# Mutating a nanobody against a bacterial DUF977 family protein

The target is a bacterial DUF977 family protein: MANKSREQKQACVQAIIELTREKGRLTVKEACAELRMCRDTAGRYFQAAVRTGKVIRYGRLGLFRDLRATIDFDLQRFSHRKNPQHNEGMGEG

The starting nanobody, numbered sequentially along its chain, is: EVQLVESGGGLVQPGGSLRLSCAASGRTISNWILAWYRQAPGKGRELVAGISSGGNTVYADSVKGRFTISRDNAKNTLYLQMNSLRPEDTAVYYCAALDLGLGAGGGSLGDPKTYWGQGTLVTVSS

Modelled complex:
Amino acid sequence: MANKSREQKQACVQAIIELTREKGRLTVKEACAELRMCRDTAGRYFQAAVRTGKVIRYGRLGLFRDLRATIDFDLQRFSHRKNPQHNEGMGEG
Amino acid sequence: EVQLVESGGGLVQPGGSLRLSCAASGRTISNWILAWYRQAPGKGRELVAGISSGGNTVYADSVKGRFTISRDNAKNTLYLQMNSLRPEDTAVYYCAALDLGLGAGGGSLGDPKTYWGQGTLVTVSS
Repeated sequence: MANKSREQKQACVQAIIELTREKGRLTVKEACAELRMCRDTAGRYFQAAVRTGKVIRYGRLGLFRDLRATIDFDLQRFSHRKNPQHNEGMGEG
Repeated sequence: EVQLVESGGGLVQPGGSLRLSCAASGRTISNWILAWYRQAPGKGRELVAGISSGGNTVYADSVKGRFTISRDNAKNTLYLQMNSLRPEDTAVYYCAALDLGLGAGGGSLGDPKTYWGQGTLVTVSS
């Protein structure tokens, strides 16, 4: 049973925001490991962090530092797919 | 089903202007992140501009001051105004719409998904 005060909860949310800014992207798994919390707690703190407007949540992909980090990640995710079009030329499907 | 349809591409002289449009259908995209990408021949796809649901924007350094991204949520449409065009801007331009997979409270509802248009060719040449 967690008996965190309001101040302790706010500090955890702020730590999540700071980690997200430092890393560019923070997953729930990373938050659990770094801040020693369970997944349900991290999920609630992610929601609180998003409500501050200081980070962007991209579904299960995690929290992102800002709009640019979100867009860059999305582009990289598609560019590193196994069949990048400009690299294949006449490749098989 | 969500579809994105680009228009407004074409051949233009250096220094000219074009306005690209991307009309979305199937779902309202007002809460999504929207972006323009481009791909020149023989190169990877790169970000041109992005816009959040709240109207915050980002631009590639190469287009800052020349291009303006905007959205009209009532028309479910994304725009890119391109001024002072250069030969280096020659590319196929793609719009993208990013469904963040979130509910109203910021909780995860599912996997995020990106929708892409088919692209519109912009050629900047004398």

All structures and binding effects here come from computation rather than measurement.

## 1. Leu100Phe

Which direction does binding move with Leu100Phe? Downward, by prediction, so the starting design remains the running best.

Leu100, in the binder's CDR3 loop, rests against target Tyr58 and makes a backbone-to-backbone hydrogen bond with target Gly59. With phenylalanine, no reliable binding arrangement emerges. The larger, rigid ring may not fit where the two backbones must approach closely.

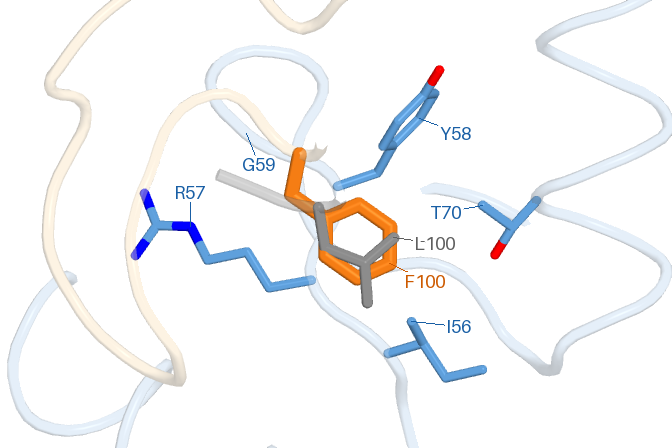
Leu100Phe, with the old side chain in gray, the new one in orange, and target residues including Tyr58 and Gly59 in blue. Only one of the repeated predictions is pictured each time, with dashes for its possible hydrogen bonds; only those that persist from model to model count as bonds in the text.

## 2. Trp32Asp

Would you expect Trp32Asp to loosen the binder's hold? No, the predicted hold tightens, and this design becomes the running best.

Neither residue at this CDR1 position touches the target consistently. Elsewhere, binder Leu109 gains contact with target Arg57, while binder Gly106 loses its backbone hydrogen bond to that arginine. These shifts do not clearly explain the gain.

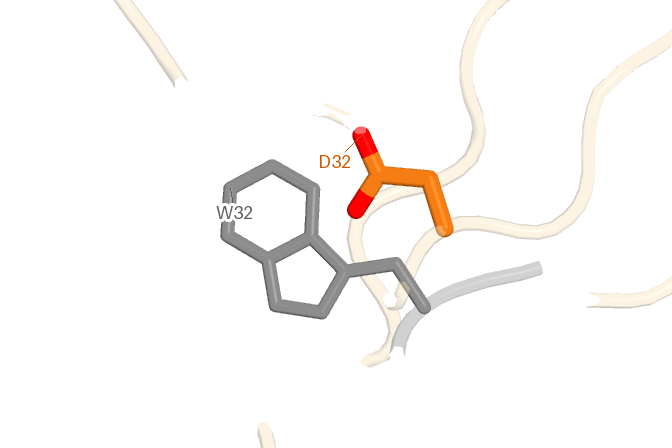
Trp32Asp, with no target residue near enough to be drawn.

## 3. Ile33Gln + Gly101Ser

Would Ile33Gln + Gly101Ser be preferred over the running best? No, the running best is predicted to bind far better.

Binder Ile33 lies against Leu67, Thr70 and Ile71 on a target helix, while binder Gly101 only grazes target Gly59. The mutant cannot be placed with confidence. A polar amide would plausibly suit that largely hydrophobic patch poorly, but the serine may contribute too.

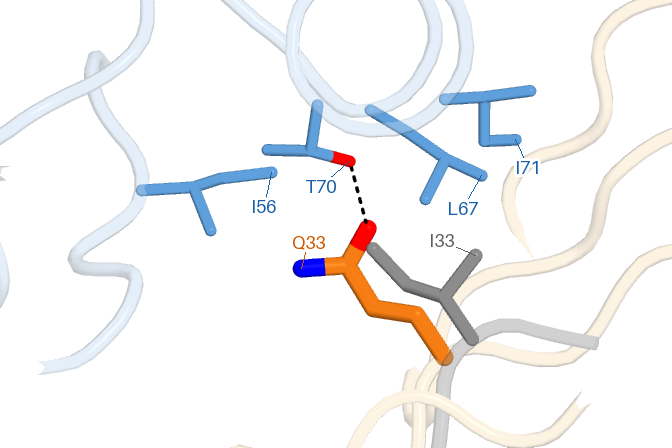
Ile33Gln beside target Ile56, Leu67, Thr70 and Ile71.

## 4. Asp32Tyr + Leu109Pro

Briefly, what does Asp32Tyr + Leu109Pro do to binding? It impairs it in the model, and both mutations are dropped.

Binder position 32 still has no steady partner. Proline gives up the contacts of binder Leu109 with target Arg57 and Gly59, and binder Lys113 parts from target Glu88. Proline could constrain the loop, or restoring an aromatic at 32 could undo the earlier gain; this pair cannot tell us which.

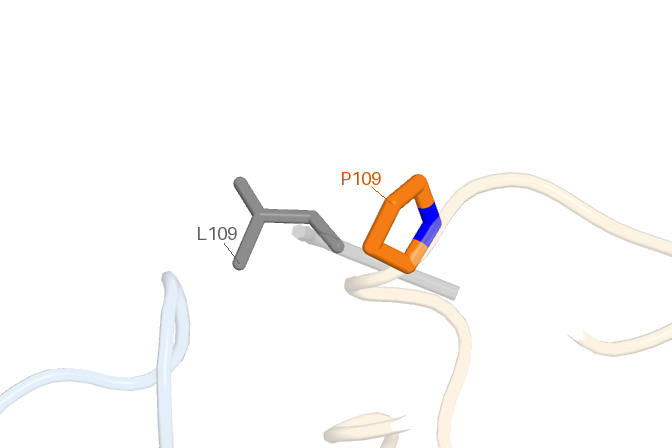
Leu109Pro, with the old binder laid onto the new pose and no target residue close enough to draw.

## 5. Gly50Val + Tyr115His

Might Gly50Val + Tyr115His be expected to bind more poorly? Yes, much poorer binding is expected, and the running best stands.

Binder Gly50 sits at the edge of contact with target Leu67 and Ile71, and binder Tyr115 leans on target Glu88. The mutant yields no dependable complex. Branched valine may crowd the helix, or histidine may replace tyrosine's packing poorly.

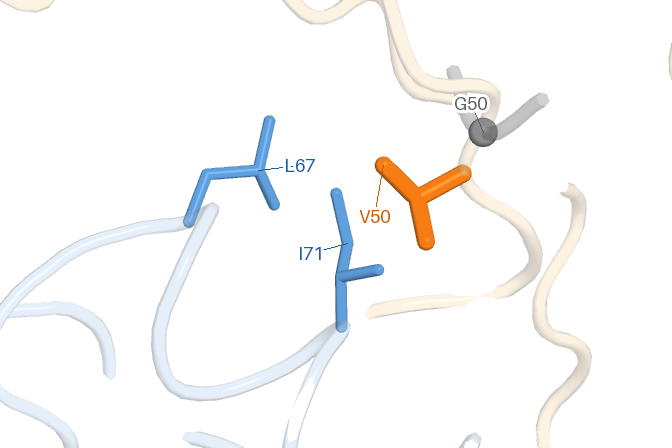
Gly50Val next to target Leu67 and Ile71.

## 6. Leu109Gln

Does Leu109Gln impair binding? No, predicted binding is left about intact, and the running best keeps its leucine.

Glutamine loses the packing against target Arg57 and Gly59, and binder Lys113 again leaves target Glu88. Those contacts therefore look dispensable. Their loss alone probably does not explain design 4, which points instead toward the proline itself or the tyrosine at 32.

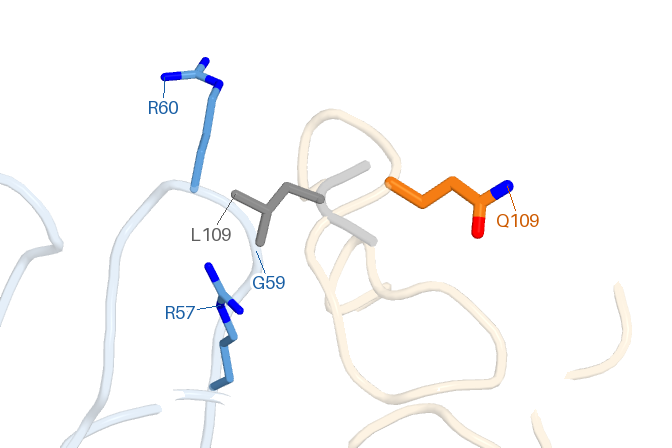
Leu109Gln with target Arg57, Gly59 and Arg60.

## 7. Gly107Arg + Ser108Ala

Which way does binding move with Gly107Arg + Ser108Ala? Upward in the prediction, and both join Trp32Asp in the running best.

Binder Ser108 has no steady contact, whereas alanine nestles against target Gly59 and Arg60. Binder Arg107 brushes target Gln47, as glycine does, and also Arg57. Binder Gly106 regains its backbone hydrogen bond to target Arg57, while binder Leu109 and Lys113 release target Arg57 and Glu88, respectively. The loop seems to settle more favorably, though neither mutation can take the credit alone.

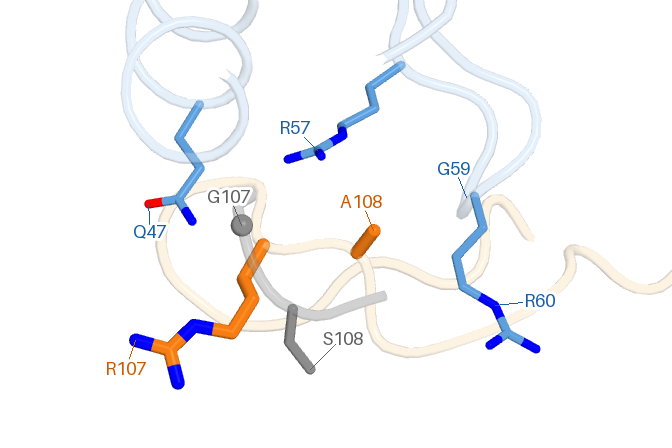
Gly107Arg + Ser108Ala with target Gln47, Arg57, Gly59 and Arg60.

## 8. Tyr59Ile

Would you expect Tyr59Ile to loosen the hold on the target? No, the computed hold is essentially unchanged, and the mutation is not kept.

Tyr59, in the binder's CDR2, scarcely reaches target Arg68, and isoleucine makes no lasting contact. There is apparently little to lose by exchanging this ring for a branched side chain.

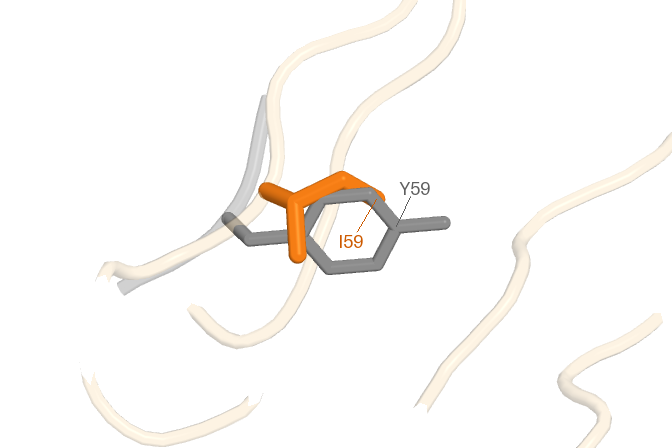
Tyr59Ile, with no target residue close enough to appear.

## 9. Gly101Ala

Would Gly101Ala be preferred over the running best for engaging the target? Yes, it is predicted to bind better, and it is carried forward.

Both glycine and alanine just skim target Gly59, so the contacts offer no explanation. Alanine allows fewer backbone conformations and may help hold CDR3 in its binding shape.

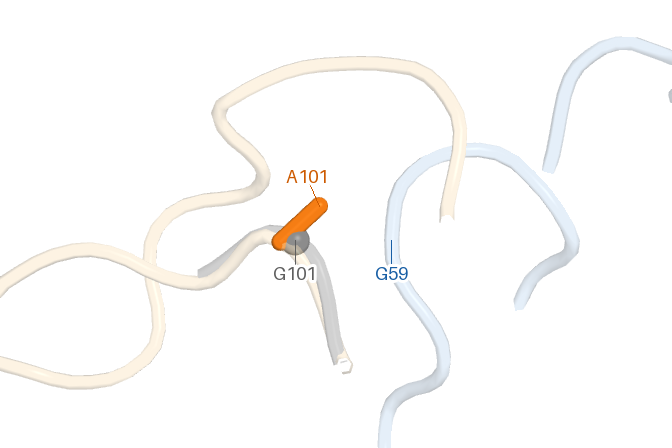
Gly101Ala beside target Gly59.

## 10. Lys113Phe

In brief, how does Lys113Phe affect binding? It greatly impairs predicted binding, so lysine stays.

Binder Lys113 makes only glancing contact with target Tyr58, yet with phenylalanine the binder finds no convincing position. A rigid hydrophobic ring may disturb the neighboring binder residues Pro112 and Thr114, which both engage that tyrosine. Light contact does not guarantee freedom to mutate.

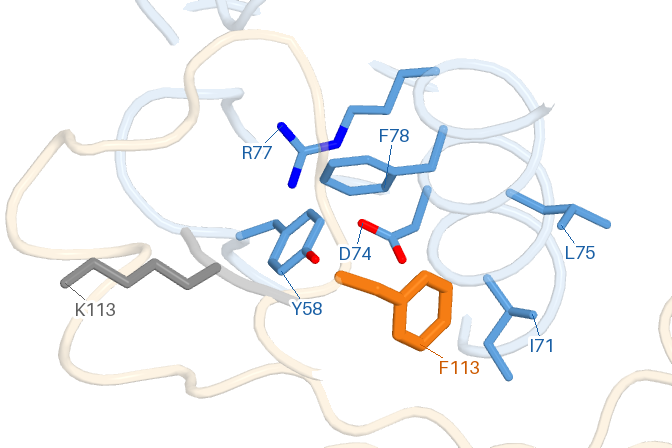
Lys113Phe laid onto the earlier design's pose, with target residues including Tyr58, Asp74 and Phe78.

## 11. Ser52Trp + Lys113Trp

Might Ser52Trp + Lys113Trp bind the target more poorly? Yes, far poorer binding is expected, and neither mutation is kept.

Binder Ser52 sits against target Leu67, and binder Lys113 grazes target Tyr58. With two tryptophans, the modelled complex is too uncertain to read. The result agrees with position 113 disfavoring aromatics, although crowding at 52 is also possible.

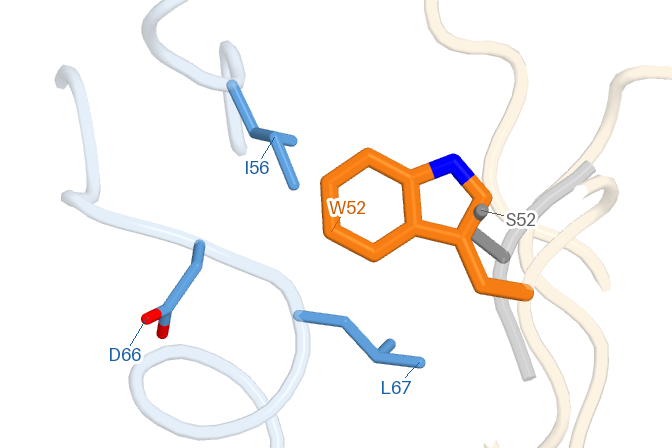
Ser52Trp near target Ile56, Asp66 and Leu67.

## 12. Leu102Asp

Does Leu102Asp impair binding to the target? Yes, predicted binding is severely impaired, and leucine is retained.

Binder Leu102 lies along target Arg57. Aspartate might seem a natural partner for arginine, but it hardly reaches it and forms no salt bridge. Binder Gly105 also loses its backbone hydrogen bond to target Arg51, although binder Trp116 gains contact with target Phe78. Arginine offers a packing surface as well as a charge, and here that surface seems to matter more.

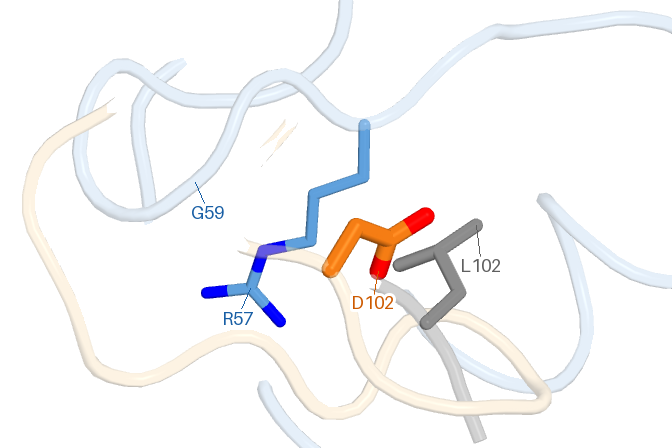
Leu102Asp with target Arg57 and Gly59.

## 13. Leu98Met

Which direction does binding take with Leu98Met? Neither; the prediction stays about flat, and the running best is unchanged.

Binder Leu98 touches target Tyr58 and Asp74. The longer methionine keeps both and also reaches target Thr70 and Ile71. The added contact brings no evident benefit, perhaps because ordering a more flexible side chain has a cost.

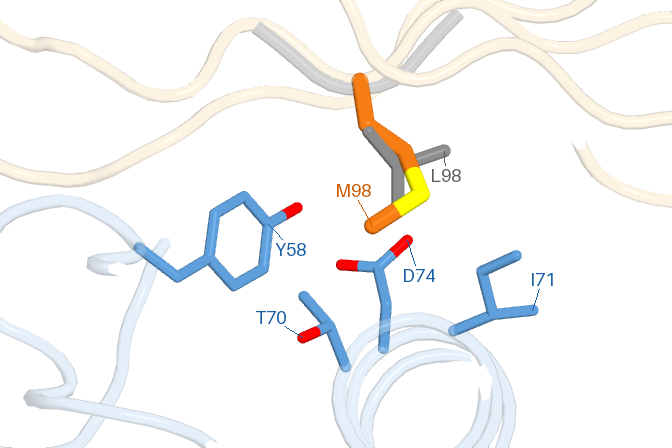
Leu98Met among target Tyr58, Thr70, Ile71 and Asp74.

## 14. Gly105Glu

Would you expect Gly105Glu to loosen the binder's grip? No, the modelled grip is much the same, and glycine stays.

The backbone of binder Gly105 hydrogen-bonds to target Arg51. Glutamate instead forms a salt bridge with that arginine and a backbone hydrogen bond to target Gln47. The charge pair may only repay the cost of shedding water and giving up the original bond.

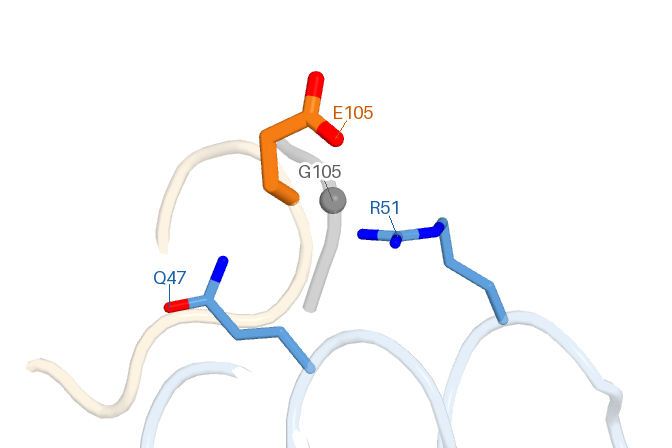
Gly105Glu with target Gln47 and Arg51.

## 15. Leu100Trp + Pro112Phe

Would Leu100Trp + Pro112Phe be preferred over the running best? No, the running best binds far better in the prediction.

Binder Leu100 and Pro112 both press against target Tyr58; the leucine also bonds to the backbone of target Gly59, and the proline touches target Leu61. The mutant gives no trustworthy arrangement. Large rings may overfill this site, in line with Leu100Phe, but the two effects are not separated.

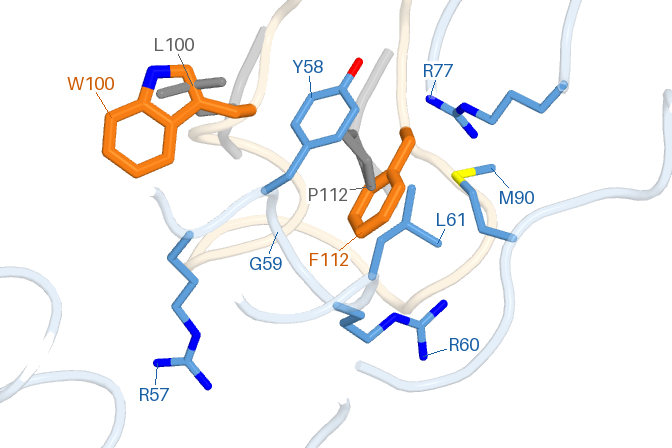
Leu100Trp + Pro112Phe laid onto the earlier design's pose, with target residues including Tyr58, Gly59 and Leu61.

## 16. Gly110Glu

Briefly, what does Gly110Glu mean for binding? Weaker binding is predicted, so it is set aside.

The backbone-to-backbone hydrogen bond with target Arg60 survives, and binder Trp116 gains contact with target Phe78, so the contacts leave the decline unexplained. Glutamate adds no salt bridge, and the loop may need a backbone shape that glycine adopts more easily.

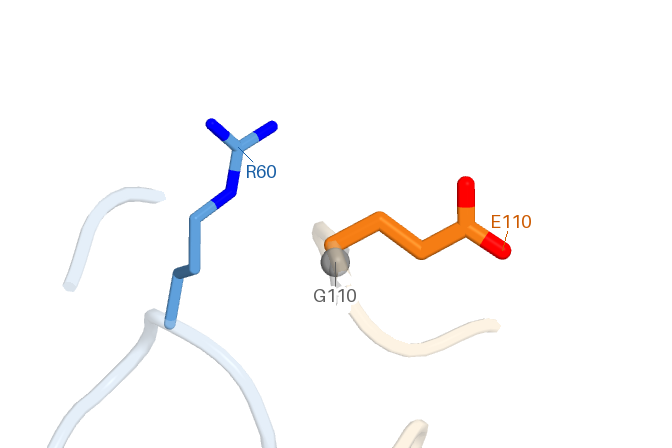
Gly110Glu beside target Arg60.

## 17. Leu98Met + Asp111Gly

Might Leu98Met + Asp111Gly be expected to bind less well? Yes, much weaker binding is expected, and the running best holds.

Binder Met98 again adds target Thr70 and Ile71 to its contacts. Binder Asp111 forms a salt bridge with target Arg60, whereas glycine only brushes it. Since Leu98Met alone is about neutral, suspicion falls on losing the aspartate, or on the combination.

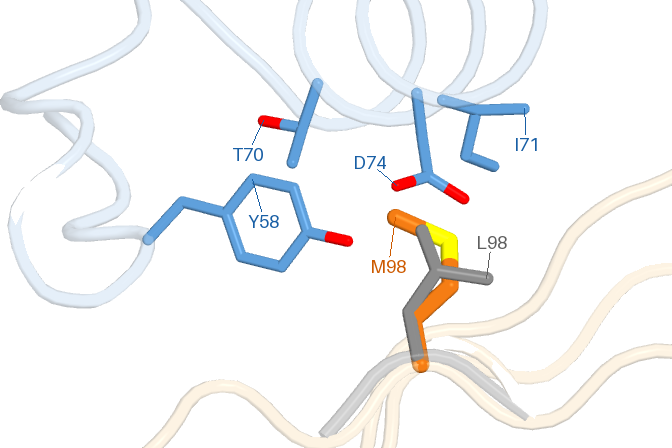
Leu98Met in the double mutant, with target Tyr58, Thr70, Ile71 and Asp74.

## 18. Asp111Gly

Does Asp111Gly alone impair binding? Yes, computed binding is impaired, and aspartate stays.

The salt bridge to target Arg60 again gives way to a faint contact. This supports a useful role for the charge pair, though glycine may also slacken the loop. The decline is smaller than in design 17, suggesting that methionine at binder position 98 is less well tolerated once the aspartate is gone.

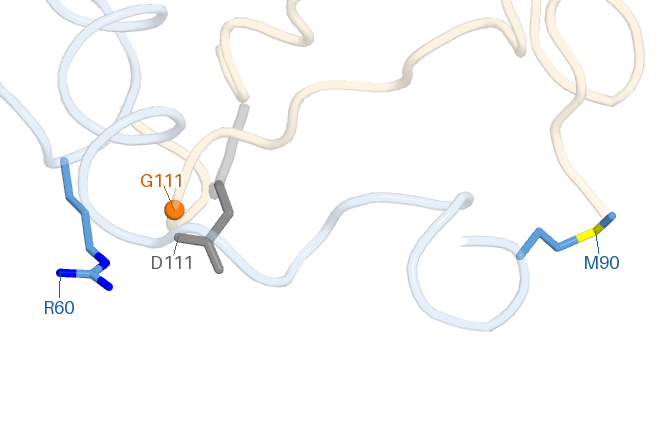
Asp111Gly with target Arg60 and Met90.

## The overall best design

Which design comes out ahead? Design 9, carrying Trp32Asp + Gly101Ala + Gly107Arg + Ser108Ala, is predicted to bind far better than the start, with a confidently modelled interface.

Its sequence is: EVQLVESGGGLVQPGGSLRLSCAASGRTISNDILAWYRQAPGKGRELVAGISSGGNTVYADSVKGRFTISRDNAKNTLYLQMNSLRPEDTAVYYCAALDLALGAGGRALGDPKTYWGQGTLVTVSS

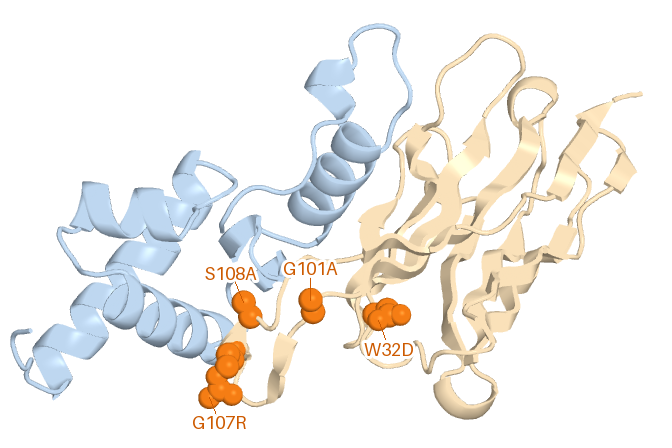
The whole final complex, with the target in pale blue, the binder in pale orange, and side chains that differ from the start as orange spheres.

## What does this target want from a binder?

The predictions favor a largely hydrophobic face against the target helix bearing Leu67, Ile71 and Leu75. Binder Ile33, Tyr37, Arg45, Leu47, Ser52 and Val58 cover it. Keeping 33 nonpolar and 50 and 52 small looks prudent, although that evidence comes only from paired mutations.

Along target Arg57 to Leu61, they favor aliphatic packing from binder Leu98, Leu100, Leu102 and Pro112, with an acidic Asp111 facing target Arg60. Binder Thr114, never varied, hydrogen-bonds to target Tyr58 and Asp74. The binder's backbone at 100, 105, 106 and 110 supplies further hydrogen bonds. The predicted gains lie around these anchors: aspartate at 32, alanine at 101, and Arg107 together with Ala108.

In the binder, the predictions disfavor aromatic rings at 100 and 113, aspartate at 102, glutamate at 110 and glycine at 111. Despite the target's many arginines, they favor keeping the existing salt bridge and close packing over adding acidic side chains to CDR3.